The binder covers a surface of bacterial peptide-methionine (R)-S-oxide reductase where nonpolar side chains on the β-strands meet several loops and a flanking helix. It is a 65-residue helical minibinder that presents mainly its first and second helices to this surface. All structures are computed, and the effect of each substitution is inferred from them rather than measured.

Target sequence: MLLEFVRRLNVTALALLLACAAGVSCDSAKPNQAESARIQTKLEAIPLDQKVQFTNDEWKYILTGRQYYVLRRGGTELPFANAYWHTHEKGIYFCAACANPLFNSDAKYDSGTGWPSFWQPIAGNAVSAANHSSFGGGTEITCARCGSHLGHVFDDGPKPTGLRYCMNSAALKFVKVVGN

Starting binder sequence: MDEAYRRAFEELRELFFEVYGIDPTFTDEEFRELRRLIRRSDPNDPDSPAQKFLRRVAKRYRRRR

Every substitution is in the binder. Each mutant is built on, and compared with, the current lead, which at first is the starting design.

With A8→I and S41→A, the binder is predicted to bind the target much less tightly. A8, in the first helix, lies against target P101, while S41, in the loop after the second helix, hydrogen-bonds through its backbone to target K173. The mutant cannot be placed with confidence. A branched isoleucine may crowd the proline, and losing the serine hydroxyl may alter the loop, but their effects cannot be separated.

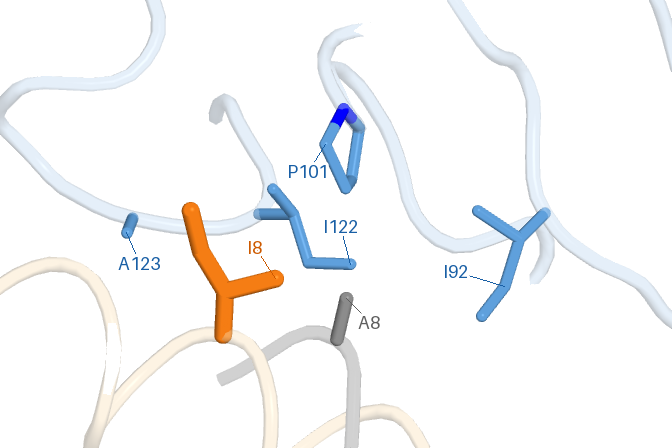
A8→I beside target I92, P101, I122 and A123, with the old side chain gray, the new one orange and target residues blue. Dashes in these pictures mark polar contacts in a single prediction; a bond that most other predictions lack is treated as absent in the text.

In the A4→R mutant, the binder's modelled hold on the target is weaker. Near the start of the first helix, A4 touches target A126 and forms a backbone hydrogen bond with target N125. No reliable arrangement emerges for the arginine, so the contacts do not explain why it fares poorly in this sequence.

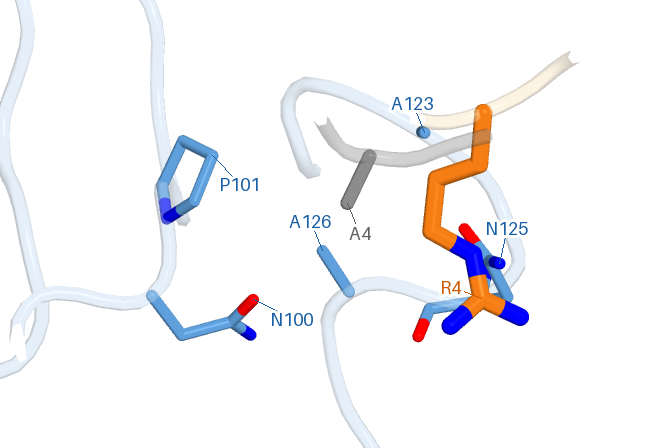
A4→R, laid onto the earlier design's pose, near target N100, P101, N125 and A126.

Our model estimates that L12→Y with Q51→D greatly diminishes binding. L12 makes a hydrophobic contact with target I92, and Q51, in the third helix, rests on target K176 and hydrogen-bonds to its backbone. The mutant's placement is uncertain. Tyrosine may be too bulky for the leucine's space, and aspartate is shorter than glutamine and lacks its amide donor; either could be responsible.

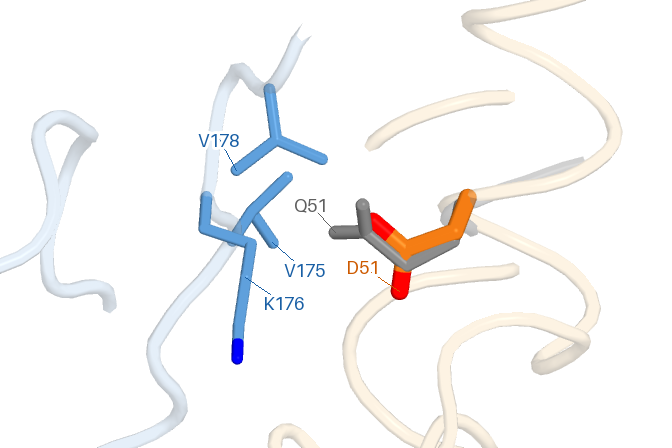
Q51→D, laid onto the earlier design's pose, near target V175, K176 and V178.

The L15→Y mutant's affinity is estimated to be lower than that of the current lead. L15 lies across target K90, G91 and V177, a spot that plausibly suits a flexible aliphatic side chain better than a rigid ring with a polar tip. This remains an inference, since the tyrosine's contacts are unresolved.

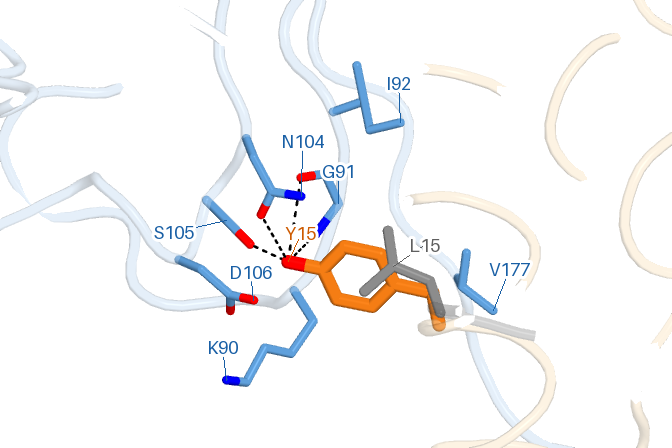
L15→Y among target K90, G91, I92, D106 and V177.

The computed verdict on Q51→F is sharply reduced binding. Phenylalanine could in principle lie along the aliphatic part of target K176, but its ring cannot replace glutamine's hydrogen bond to the backbone. No dependable complex is obtained, and the missing polar group is one possible cause.

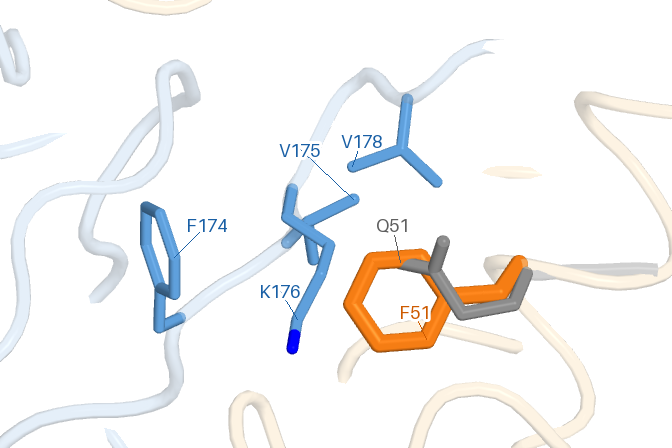
Q51→F, laid onto the earlier design's pose, near target F174, V175, K176 and V178.

Set against the current lead, Q51→H is predicted to perform far worse. Its binding geometry is likewise unsettled. Histidine can form hydrogen bonds, so polarity alone seems insufficient here; reaching the backbone of target K176 may require the length and flexibility of glutamine.

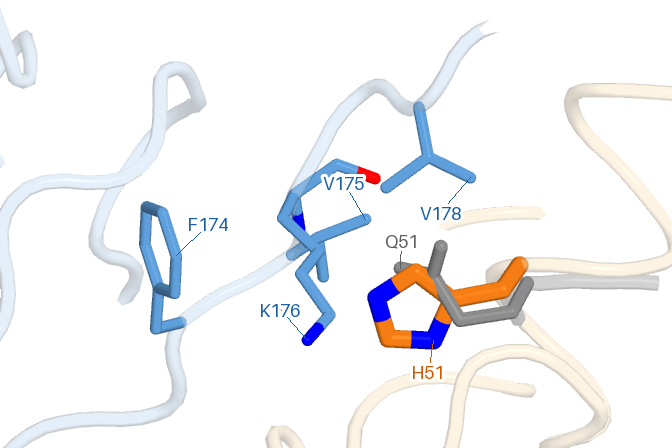
Q51→H near target F174, V175, K176 and V178.

With L34→I and R39→Q, the binder is expected to bind less tightly. In the second helix, L34 only grazes target V175, whereas R39 contacts target L43 and I62 and hydrogen-bonds to target Q40 and the backbones of I62 and A97. The shorter glutamine may not span these partners, and β-branched isoleucine is less favorable in a helix. Neither is tested alone, and the mutant gives no trustworthy structure of the complex.

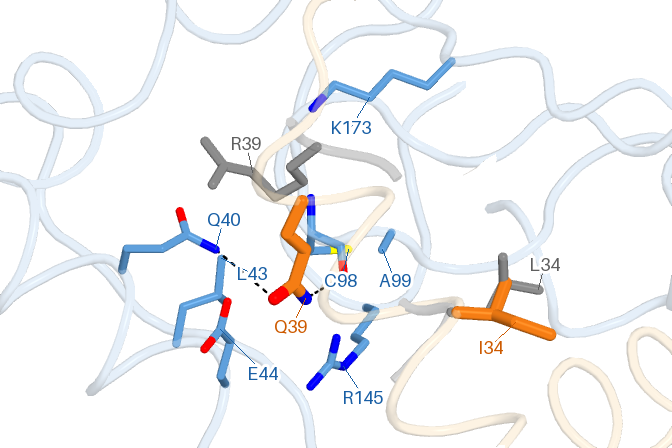
R39→Q and L34→I, with target Q40, L43, E44, A99 and K173.

In the mutant combining A50→S and Q51→A, the predicted hold on the target is weaker. A50 sits at the fringe of target V175, and serine makes that position more polar. Alanine at 51 removes the amide that reaches target K176. The docking is uncertain, and although the decline fits the other results at 51, the serine may contribute.

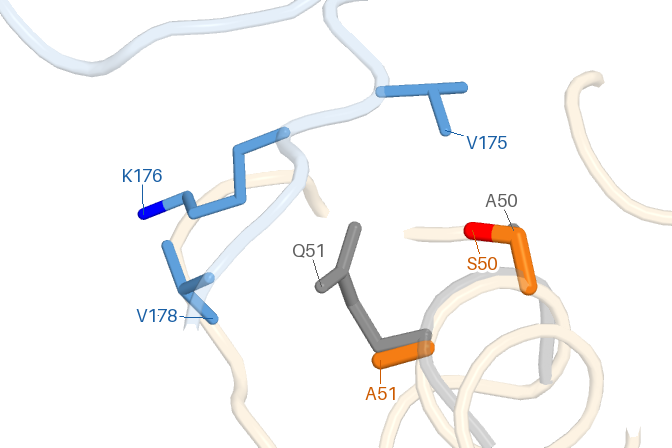
Q51→A and A50→S, laid onto the earlier design's pose, near target V175, K176 and V178.

Our model estimates that I38→M diminishes binding. I38 projects from the second helix onto target F94, K173 and V175, all on strands. Methionine is also hydrophobic, but it is longer, unbranched and more mobile, and may fill this space less snugly. Its own contacts cannot be assigned reliably.

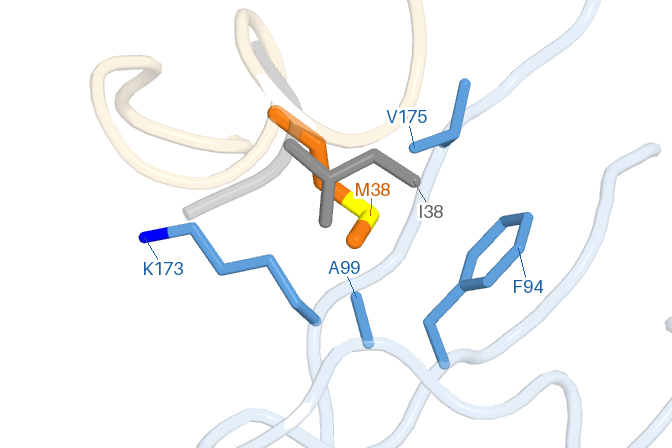
I38→M against target F94, A99, K173 and V175.

For E18→R with Y20→F, affinity is estimated to be close to that of the current lead. E18 forms a salt bridge with target K90; the arginine instead pairs with target D106, while bringing its positive charge near K90. F20 loses the tyrosine's hydrogen bond to the backbone of target V178, but stays against V177 and V178 and also touches G179. Gains and losses may cancel, and neither substitution is retained.

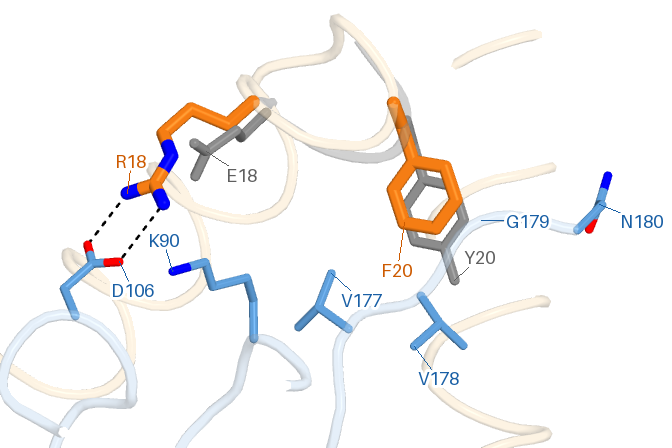
Y20→F and E18→R, with target K90, D106, V177, V178 and G179.

The computed verdict on A8→R is greatly reduced binding. A long, charged side chain replaces the methyl group facing target P101, and the binder no longer settles into a well-defined position. Together with the earlier mutant containing A8→I, this suggests that there is little spare room at position 8.

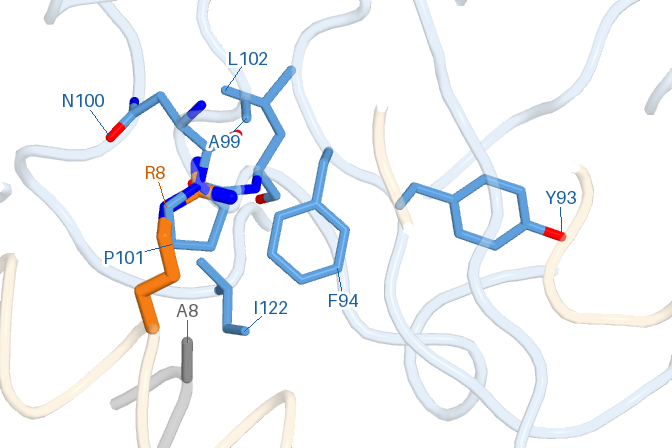
A8→R, laid onto the earlier design's pose, near target F94, N100, P101 and I122.

Set against the current lead, E11→A is predicted to perform far better. E11, in the first helix, hydrogen-bonds to target N104 and presses against N104 and I122. Alanine gives these up and contacts target I92. Binder R7, L15 and E18 also lose packing against target A123, G91 and K90, respectively, so the gain does not come from a more extensive set of contacts. A plausible reading is that confining a carboxylate beside nonpolar residues costs more than its hydrogen bond repays, whereas alanine fits easily and favors the helix. This mutant becomes the current lead.

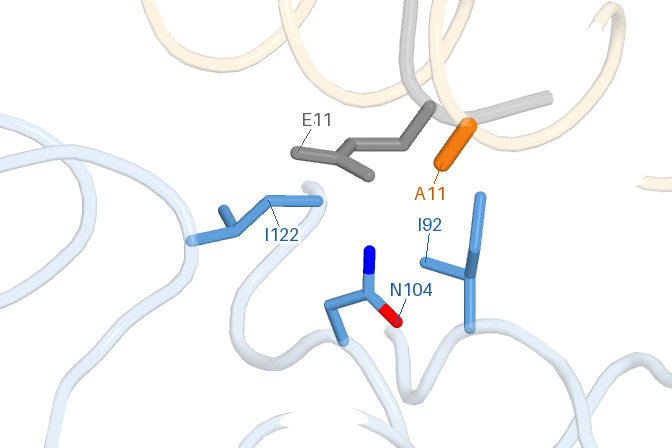
E11→A beside target I92, N104 and I122.

With I38→F added to this lead, the binder is predicted to bind much less tightly. An aromatic ring might seem a good partner for target F94, but it must also fit beside target K173 and V175, as isoleucine does. No convincing bound arrangement is found, perhaps because the ring holds the second helix away from the strands.

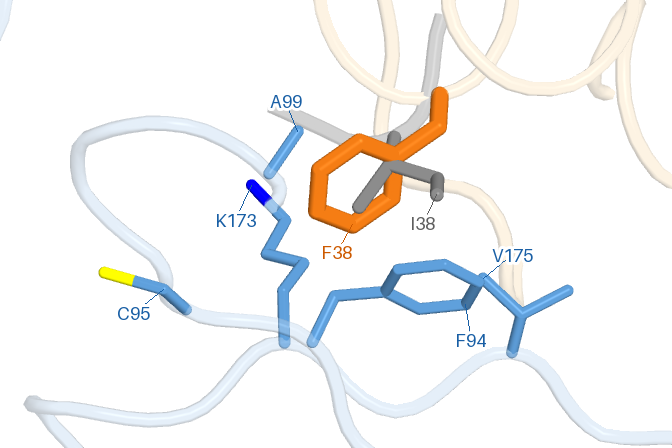
I38→F against target F94, C95, A99, K173 and V175.

In the mutant carrying I38→W and Q51→M, the modelled hold on the target is far weaker. Tryptophan puts a still larger ring at the site around target F94. Methionine roughly matches glutamine in length but cannot reproduce its hydrogen bond to the backbone of target K176. The new contacts are undetermined, and since both positions are sensitive on their own, either substitution could account for the loss.

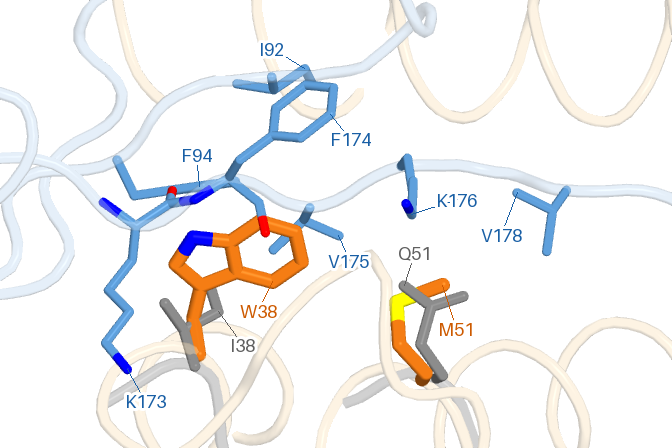
I38→W and Q51→M, laid onto the earlier design's pose, near target F94, K173, V175 and K176.

Our model estimates that I38→L diminishes binding. Leucine keeps the contacts with target F94 and V175 but loses that with K173. Nearby, binder L34 comes to rest on V175, and binder R32 leaves target L48. Because leucine and isoleucine have the same volume, the result suggests that this site reads shape, including where the side chain branches.

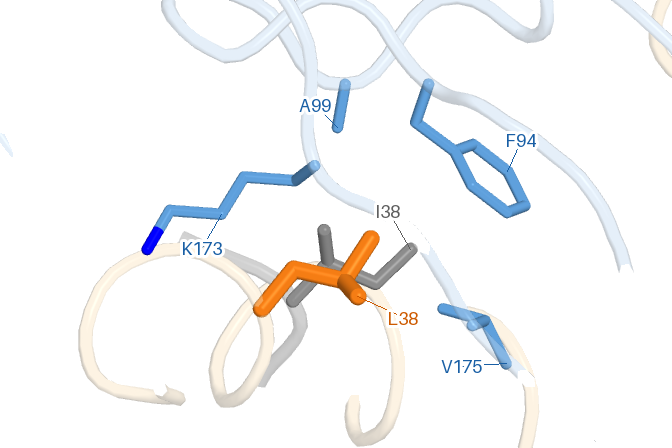
I38→L against target F94, A99, K173 and V175.

For A4→R with R35→L, affinity is estimated to be much higher than that of the current lead. R4 keeps contact with target N125 and A126, extends over N100 and P101, and hydrogen-bonds to N100 and the backbones of L48 and N125. In the second helix, R35 lies on target L48 and A99 and hydrogen-bonds to the backbone of E44, but it sits close to the like charge of target R145. Leucine gives up the hydrogen bond, removes that charge and adds target F94 to the L48 and A99 contacts, which appears to suit this nonpolar patch.

Elsewhere, binder L15 regains target G91, Y20 reaches target G179, and I38 forms a backbone hydrogen bond with target K173, while R39 loses its hydrogen bonds to target Q40, I62 and A97. A4→R alone is unfavorable in the starting design, so its value may depend on R35→L or E11→A, or the leucine may supply the gain. No mutant isolates R35→L. Both substitutions are carried forward in the current lead.

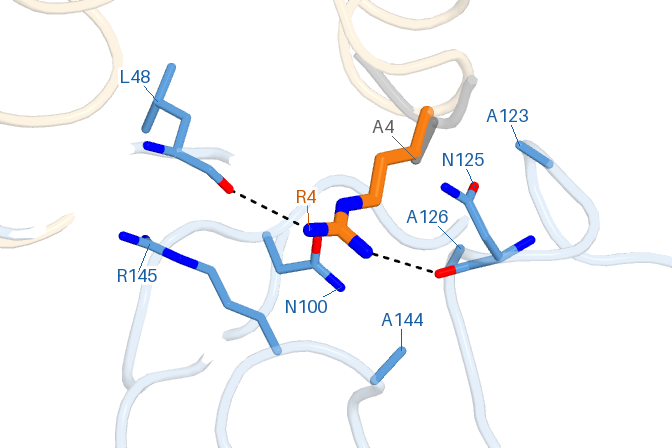
A4→R among target L48, N100, N125, A126 and R145.

The computed verdict on R7→I with V19→P is strongly reduced binding. I7 still lies on target I122 and A123 but lacks the arginine's hydrogen bond to the I122 backbone. P19 loses the valine's contact with target V177 and, having no backbone NH, may distort the first helix. Binder R4 also loses its hydrogen bonds to the backbones of target L48 and N125 and approaches target R145, and binder E3 leaves target A123. Binder R39 recovers hydrogen bonds to target I62 and A97, evidently without compensating. The loss cannot be assigned to one substitution.

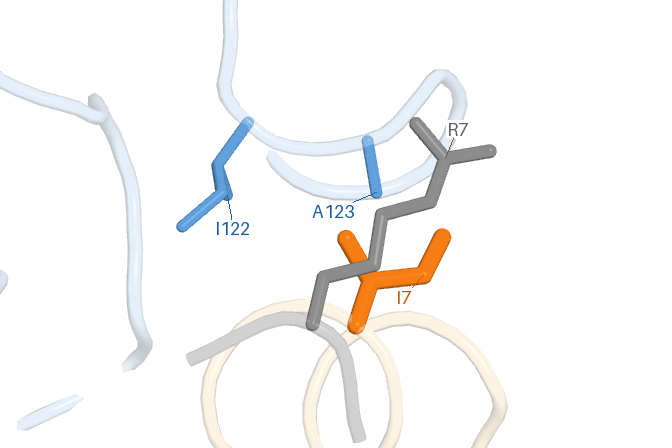
R7→I beside target I122 and A123.

Set against the current lead, R40→I is predicted to perform about equally well. Binder R40 touches target Q40 and forms a salt bridge with target E44, whereas isoleucine makes no persistent contact. Binder R39 regains its hydrogen bonds to target Q40, I62 and A97, while those from binder R4 to target L48 and from binder I38 to target K173 disappear. An unfavorable proximity between binder E14 and target D106 is also relieved. The salt bridge thus seems dispensable, or offset by these shifts, and the substitution is not retained.

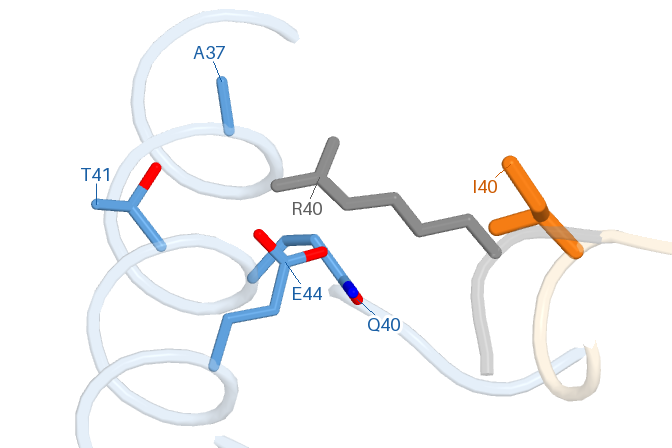
R40→I near target A37, Q40, T41 and E44.

The best design overall carries A4→R, E11→A and R35→L. It has a confidently modelled interface and is predicted to bind far better than the starting design.

Final binder sequence: MDERYRRAFEALRELFFEVYGIDPTFTDEEFRELLRLIRRSDPNDPDSPAQKFLRRVAKRYRRRR

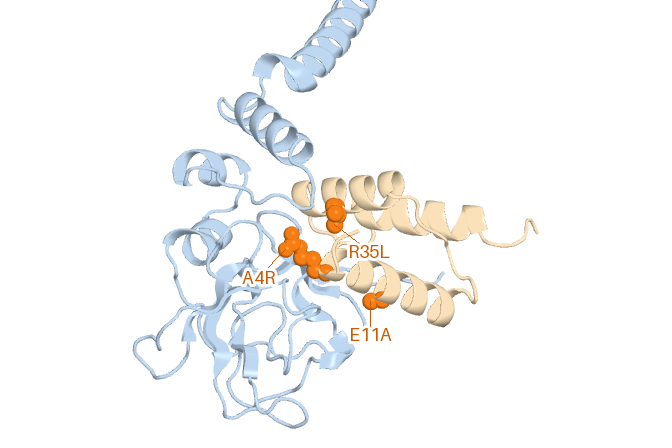
The final complex, with the target pale blue, the binder pale orange and the side chains that differ from the start as orange spheres.

The predictions favor a closely fitted nonpolar center over target I92, F94, P101, V175 and V177. On the binder, this means alanine at 8 and 11, leucine at 15 and isoleucine at 38, where even leucine and methionine fall short. Leucine at 12 and 35 and valine at 19 fit the same picture, although these positions are changed only in pairs.

Around that center, the predictions favor polar side chains long enough to reach the target's backbone, most clearly glutamine at 51 for target K176. Arginine at 7 and 39 has more tentative support, and arginine at 4 is favored only in the design that also has A11 and L35. Positions 18, 20 and 40 appear more tolerant, the first two judged together. The changes to avoid are bulk at 8, aromatic rings at 15, 38 or 51, and glutamate at 11, and probably also a positive charge at 35 near target R145 or a proline within the first helix.